Mutating a minibinder against a DUF736 domain-containing protein

The target, a DUF736 domain-containing protein, has this sequence: MATIGTFSRTDNGYAGSVKTLTLNVKSVKFVPAEGETENGPDFRVFAGTTEFGAAWKKKSDKGNAYLSVKLDDPSFPAPIYASLVESDEDMALIWSRRRAAA

The starting binder, 79 residues long, has this sequence: SLFKKMSYKQKEAFIKRKFRELFIEEVGDEKEADEFIDWIDKKISVMLDHFIHQMTEEEGTEEDIREMMQILKRAFLNQ

Predicted starting complex, target first:
């Protein structure tokens, strides 16, 4: 696991950055998805005007809310799976290497 | 896994015990390790809950526990 981003709450969602060894995206926004379906995302994730992800509202075992995040772009060798979780200051984007079954 | 079958309280106690053990192994100070665990309870409880959830859902390992402890240790020691 690793922290790959930091985010602040906004009026309509979240705004922050994503940084890995190959990514340095300084203007990332979580925007509420319109026309929500039963299995559709709760948020769409943008780098500027480029959509590259989606997020779903989830709850932990203790009932704490978090977002399940999928980032995917044609330039990625594989999708990036992470969670957006409340931290002591703001929101942390936590990557997990074990999201996909082998 | 045995972890997945534990109650939430058992999972929490197990993870905190492992964090304390690993902190002592790396830092060598039992009193500071107790302060680290107290800080987790007071400031990092939502992140700990999320980590326990991920350990359960994703069949987490001892290496995942060490990696999370390292993240939290750096945050604790840099405050």
């Amino acid at each position: 696991m690793a922290t790959i981003g930091t985010f602040s709450r906004t009026d309509n969602g979240y705004a922050g950055s994503v940084k890995t060894l190959t990514l340095n995206v300084k203007s990332v926004k979580f925007v509420p998805a319109e026309g929500e379906t039963e299995n559709g995302p709760d948020f769409r994730v943008f780098a500027g005007t480029t959509e590259f992800g989606a997020a779903w509202k989830k709850k932990s075992d203790k009932g704490n809310a978090y977002l399940s995040v999928k980032l995917d772009d044609p330039s990625f060798p594989a999708p990036i799976y992470a969670s957006l979780v409340e931290s002591d200051e703001d929101m942390a984007l936590i990557w997990s290497r074990r999201r996909a079954a082998a | 896994s045995l972890f997945k079958k534990m109650s939430y309280k058992q999972k929490e106690a197990f993870i905190k015990r492992k964090f304390r053990e690993l902190f002592i192994e790396e830092v060598g100070d039992e009193k500071e390790a107790d302060e680290f665990i107290d800080w987790i309870d007071k400031k990092i409880s939502v992140m700990l809950d999320h980590f326990i959830h991920q350990m359960t859902e994703e069949e987490g390992t001892e290496e995942d526990i060490r990696e999370m402890m390292q993240i939290l240790k750096r945050a604790f020691l840099n405050q």

The target site combines strand residues, including S60, N64, Y66, S83, V85, E86 and I94, with the N-terminal M1 and loops bearing D61, K62, S87, D88 and S96 to R99. The binder meets it mainly through helix 2, with help from helices 1 and 3. All structures and binding effects here are computed, not measured. Each variant is built on the running best, initially the starting design, and compared with it.

The variant with Y to L at position 8 and D to Q at position 49 shows reduced predicted binding. The binder's Y8 rests against target D61 and K62, while its D49 hydrogen-bonds to target S60 and N64. The variant has no reliable docking arrangement, and either mutation could be responsible.

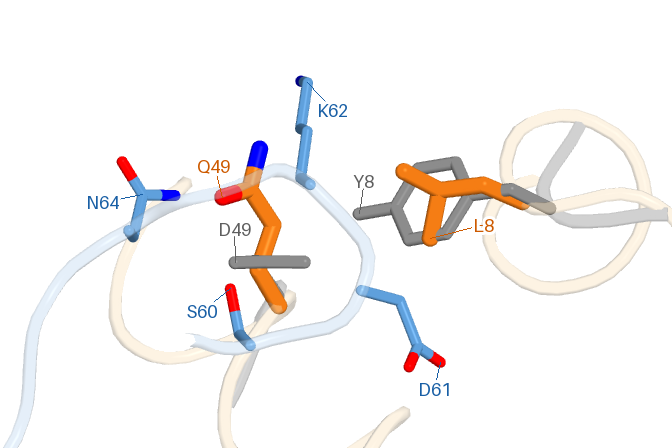
Y to L at position 8 and D to Q at position 49, overlaid on the earlier design's pose, with old side chains gray, new ones orange and target S60, D61, K62 and N64 blue. Throughout, dashed lines are the polar contacts of just the one model drawn; the text goes by what most predictions agree on, which may be fewer bonds.

With T to R at position 56, predicted binding gets worse. The binder's threonine only grazes target D61. Arginine could in principle pair with that acid, but the complex is too uncertain to show any such pairing.

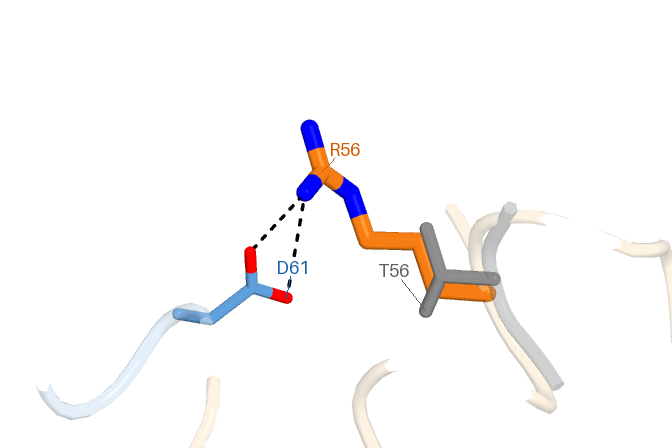
T to R at position 56, beside target D61.

Together, M to A at position 47 and E to M at position 67 shift predicted binding unfavorably. The binder's M47 lies against target V85 and I94, and its E67 forms a salt bridge with target R97 and a hydrogen bond to the target M1 backbone. Alanine gives up nonpolar bulk and methionine gives up charge, so either might explain why no clear binding mode emerges.

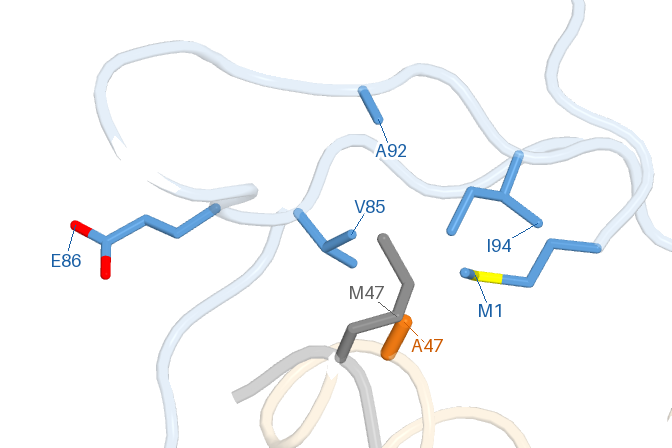
M to A at position 47, with target M1, V85, E86, A92 and I94.

Bearing Y to F at position 8, the binder is predicted to bind less strongly. Phenylalanine keeps the ring and lacks only the hydroxyl, yet its placement becomes doubtful. That hydroxyl may suit the charged target pair D61 and K62, although no hydrogen bond from it is seen.

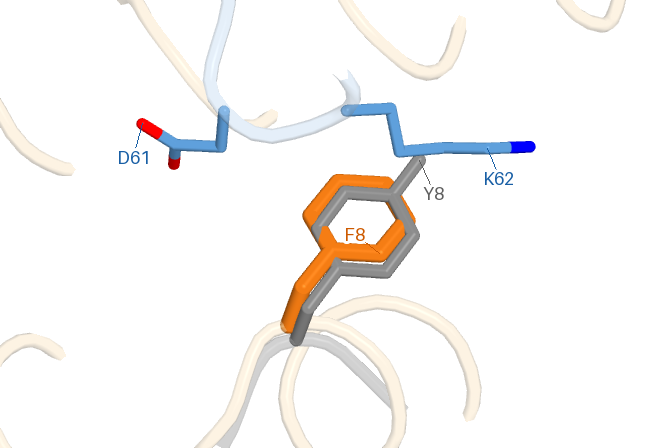
Y to F at position 8, beside target D61 and K62.

Under D to W at position 64, the modelled interface weakens. This aspartate in binder helix 3 has no consistent partner on the target and the variant cannot be placed reliably, so contacts do not explain the loss.

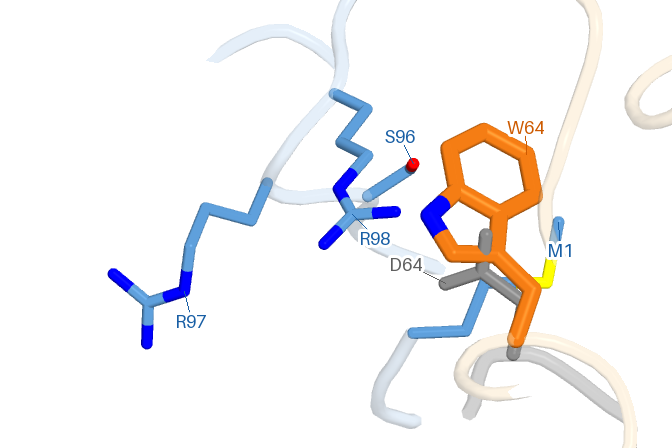
D to W at position 64, with target M1, S96, R97 and R98.

The variant with Q to W at position 54 and M to F at position 68 shows poorer predicted binding. The binder's Q54 brushes target M1, S83 and S96, and its M68 brushes target M1. Both replacements add aromatic bulk, but without a dependable complex their effects cannot be separated.

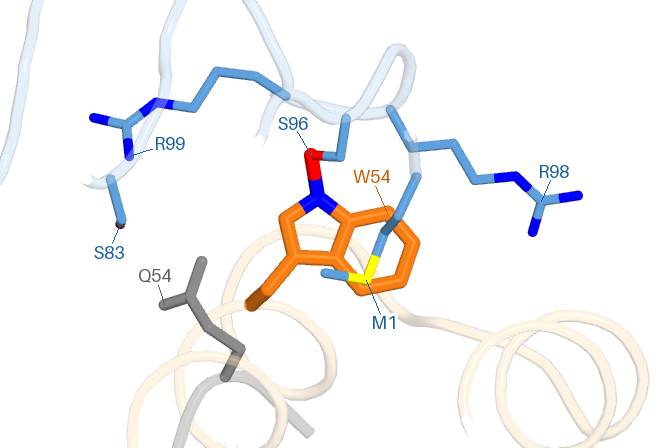
Q to W at position 54, with target M1, S83, S96, R98 and R99.

For D to P at position 64, computed binding gets worse, and the docking is again unresolved. Proline can disturb a helix, but tryptophan also loses ground here. Both remove a negative charge, which might matter to the binder's fold or its approach to the target's arginines.

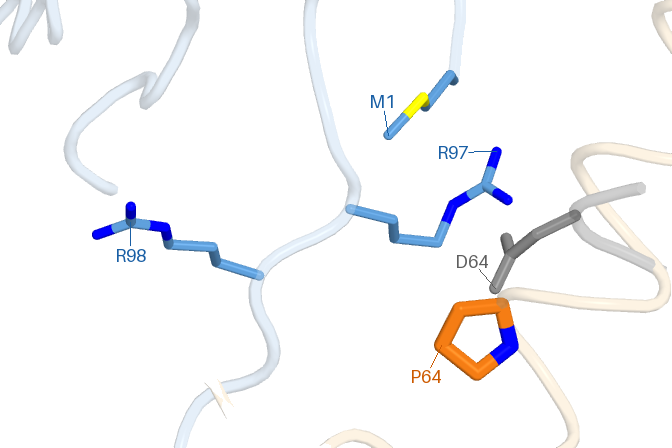
D to P at position 64, with target M1, R97 and R98.

V to T at position 46 moves predicted binding in an unfavorable direction. The binder's valine sits against target N64 and E86. Threonine has nearly the same shape, with a hydroxyl replacing a methyl, so the loss of a well-defined complex hints that nonpolar character matters here.

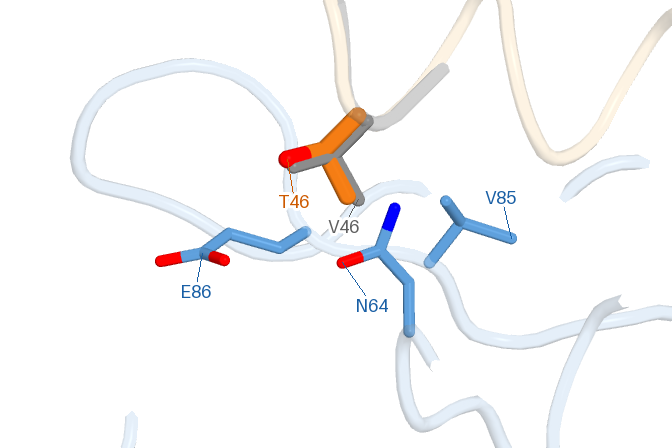
V to T at position 46, with target N64, V85 and E86.

Carrying Y to L at position 8 and D to E at position 49, the binder is expected to hold the target less strongly. Glutamate keeps the charge but may be too long for the bonds to target S60 and N64. The pose is uncertain, however, and the leucine could equally be the cause.

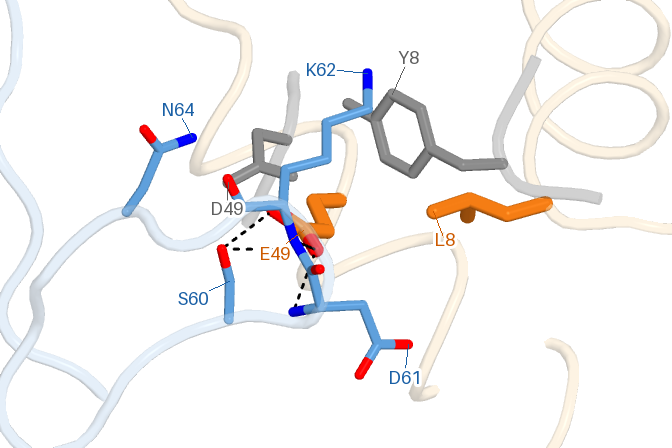
Y to L at position 8 and D to E at position 49, with target S60, D61, K62 and N64.

Under V to E at position 46, the predicted interface becomes weaker and loses its definition. Like threonine, glutamate makes a nonpolar contact polar, and it may also be repelled by target E86.

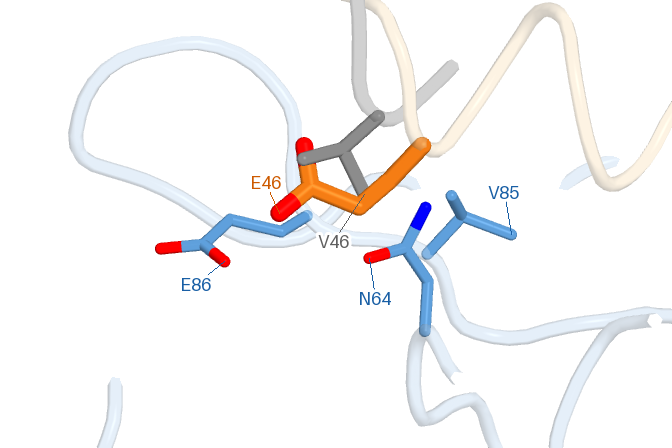
V to E at position 46, with target N64, V85 and E86.

The variant with M to I at position 47 and I to Y at position 71 shows reduced computed binding, with no trustworthy pose. Branched isoleucine may not reach target V85 and I94 as flexible methionine does. Alternatively, tyrosine may crowd target M1 and A2, where the binder's I71 rests.

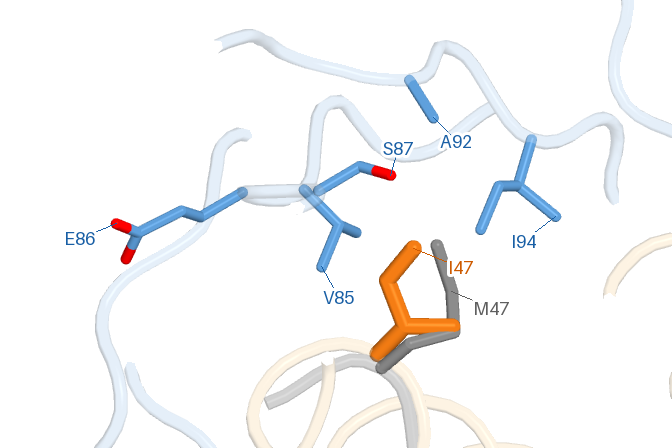
M to I at position 47, with target V85, E86, S87, A92 and I94.

With D to N at position 49 and E to L at position 67, predicted binding declines. Each mutation removes a binder acid, one bonded to target S60 and N64, the other paired with target R97. Asparagine can still hydrogen-bond and leucine cannot, but the ambiguous docking leaves their shares unknown.

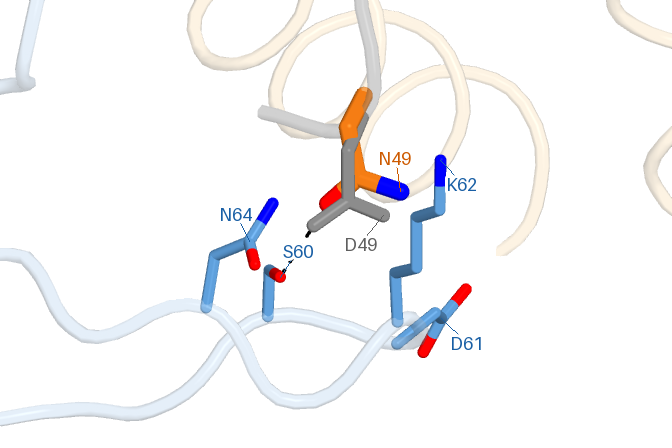
D to N at position 49, with target S60, D61, K62 and N64.

Y to T at position 8 shifts modelled binding unfavorably and leaves the binder without a settled position. Threonine offers a hydroxyl but no ring. Taken with phenylalanine, this suggests that target D61 and K62 are best met by tyrosine's combination of reach and polar tip.

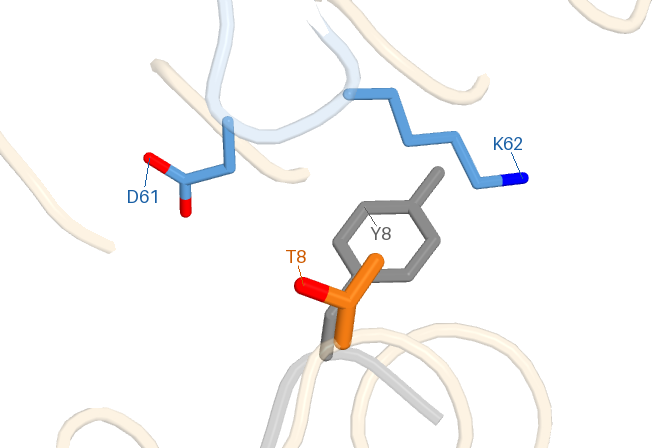
Y to T at position 8, beside target D61 and K62.

Bearing I to R at position 44, the binder is predicted to bind much more strongly. The isoleucine skims target D88, and the arginine only skims target S87 and D88, so direct contact explains little, though a positive charge plausibly suits this acidic loop. Elsewhere, binder E58 gains a salt bridge with target R98, and binder E67 and M68 settle against target M1, while binder M47 loses its contact with target V85. The whole helix may be seated differently. This variant becomes the running best.

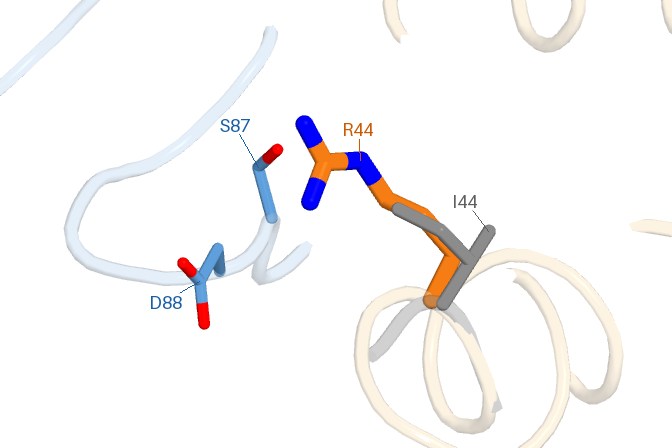
I to R at position 44, beside target S87 and D88.

Under E to T at position 58 and E to R at position 67, the predicted interface becomes far weaker. The binder loses its salt bridges to target R98 and R97 and its hydrogen bond to the target M1 backbone. Its T58 merely brushes target R99, and its R67 hardly reaches target M1. The arginine-rich loop appears to need acidic partners, although neither mutation is tested alone, and both glutamates are kept.

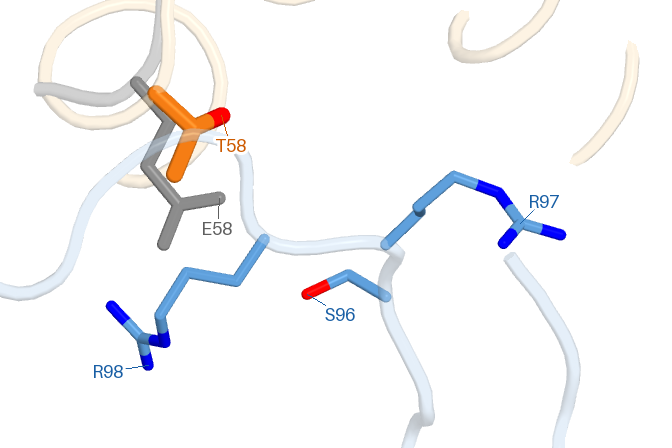
E to T at position 58, with target S96, R97 and R98.

The variant with Q to W at position 54 alone shows essentially unchanged predicted binding. In the running best, the binder's glutamine hydrogen-bonds to target S96, whereas tryptophan lies against target M1 and S96 without that bond. Added packing seems to offset the lost polar contact, and the running best stands.

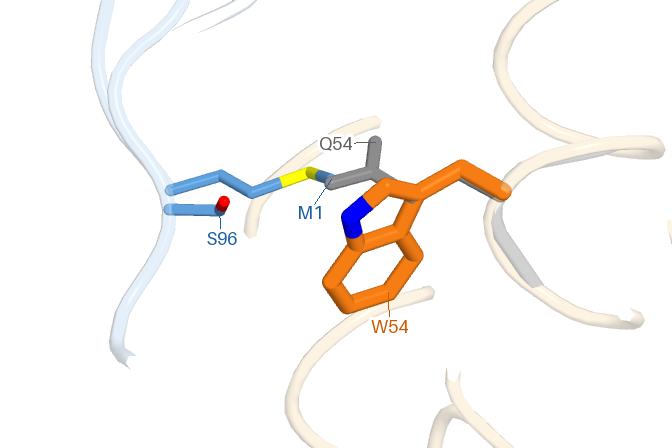
Q to W at position 54, with target M1 and S96.

With Q to W at position 54 and E to G at position 59, predicted binding gets better. The binder's W54 now both packs against target M1 and S96 and hydrogen-bonds to that serine. In a binder loop, E59 has no lasting target contact and G59 only grazes target R99, while binder E57 no longer sits near the like-charged target D61. Since tryptophan alone makes little difference, glycine probably contributes, perhaps by letting the end of helix 2 adjust. Both mutations are carried forward.

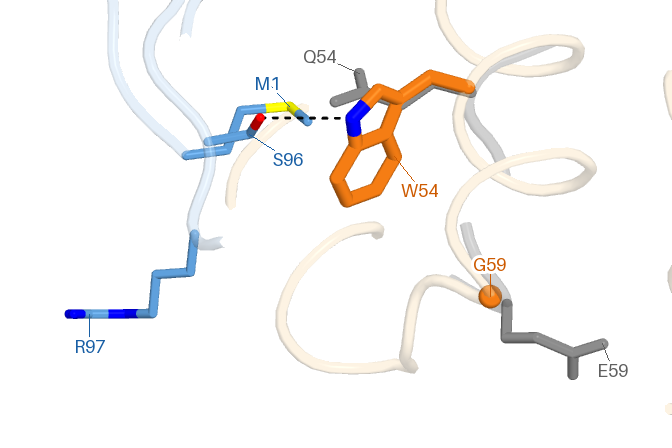
Q to W at position 54 and E to G at position 59, with target M1, S96 and R97.

H to W at position 50, placed in the running best, shifts predicted binding very favorably. The binder's histidine lies on target Y66, S83 and V85 and hydrogen-bonds to S83. Tryptophan keeps all of this and also reaches target M1 and I94, so its larger ring probably covers the nonpolar patch better while still supplying an NH donor. Binder M47 regains target V85 and binder D49 gains a hydrogen bond to the target K62 backbone, though binder W54 loses its bond to target S96. The mutation is kept.

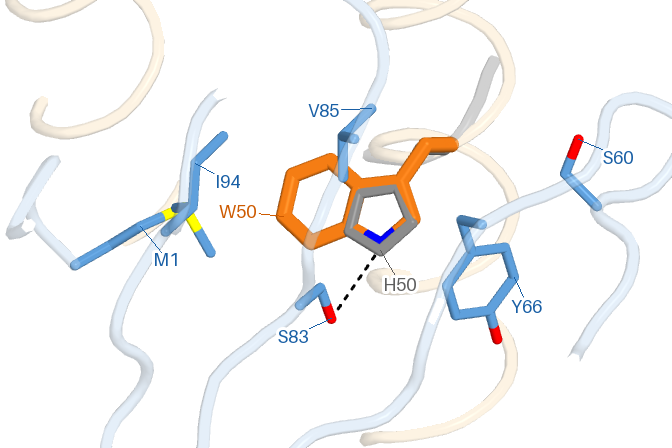
H to W at position 50, with target M1, S60, Y66, S83, V85 and I94.

This last variant is the best overall, with a confidently modelled interface and far stronger predicted binding than the start. It carries R44, W50, W54 and G59: SLFKKMSYKQKEAFIKRKFRELFIEEVGDEKEADEFIDWIDKKRSVMLDWFIHWMTEEGGTEEDIREMMQILKRAFLNQ

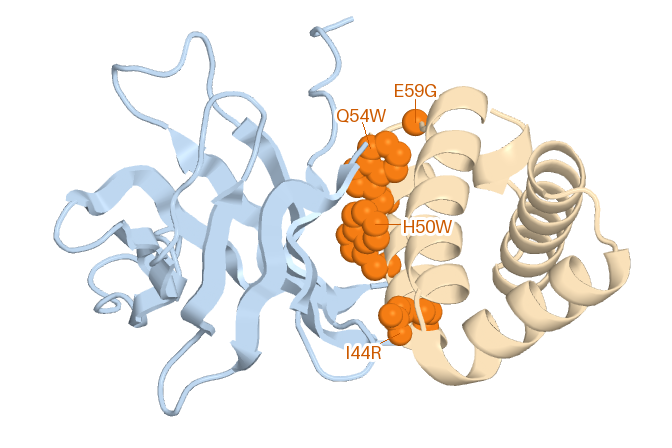
The final complex, with the target pale blue, the binder pale orange and side chains that differ from the start as orange spheres.

The predictions favor a nonpolar center with matched charges around it. At the center, binder W50 spans target Y66, V85 and I94 while bonding to target S83, flanked by the binder's nonpolar V46 and M47. Target M1 is surrounded by binder W50, F51, W54, M68 and I71, with W54 helping only alongside G59. The target's R97 and R98 take acids at binder positions 67 and 58. The target loop at S87 and D88 takes bases, with binder R44 resting on the serine and binder K43 pairing with the aspartate. Along target S60 to Y66, the favored binder residues are tyrosine at 8, aspartate at 49 and the untested, hydrogen-bonding H53.

The predictions most clearly disfavor replacing both glutamates that face the target's arginines. They also weigh against polar residues at binder position 46, replacements for Y8 or D64, and arginine at 56. These latter cautions are less specific, because they come from variants of the starting design whose poses are uncertain.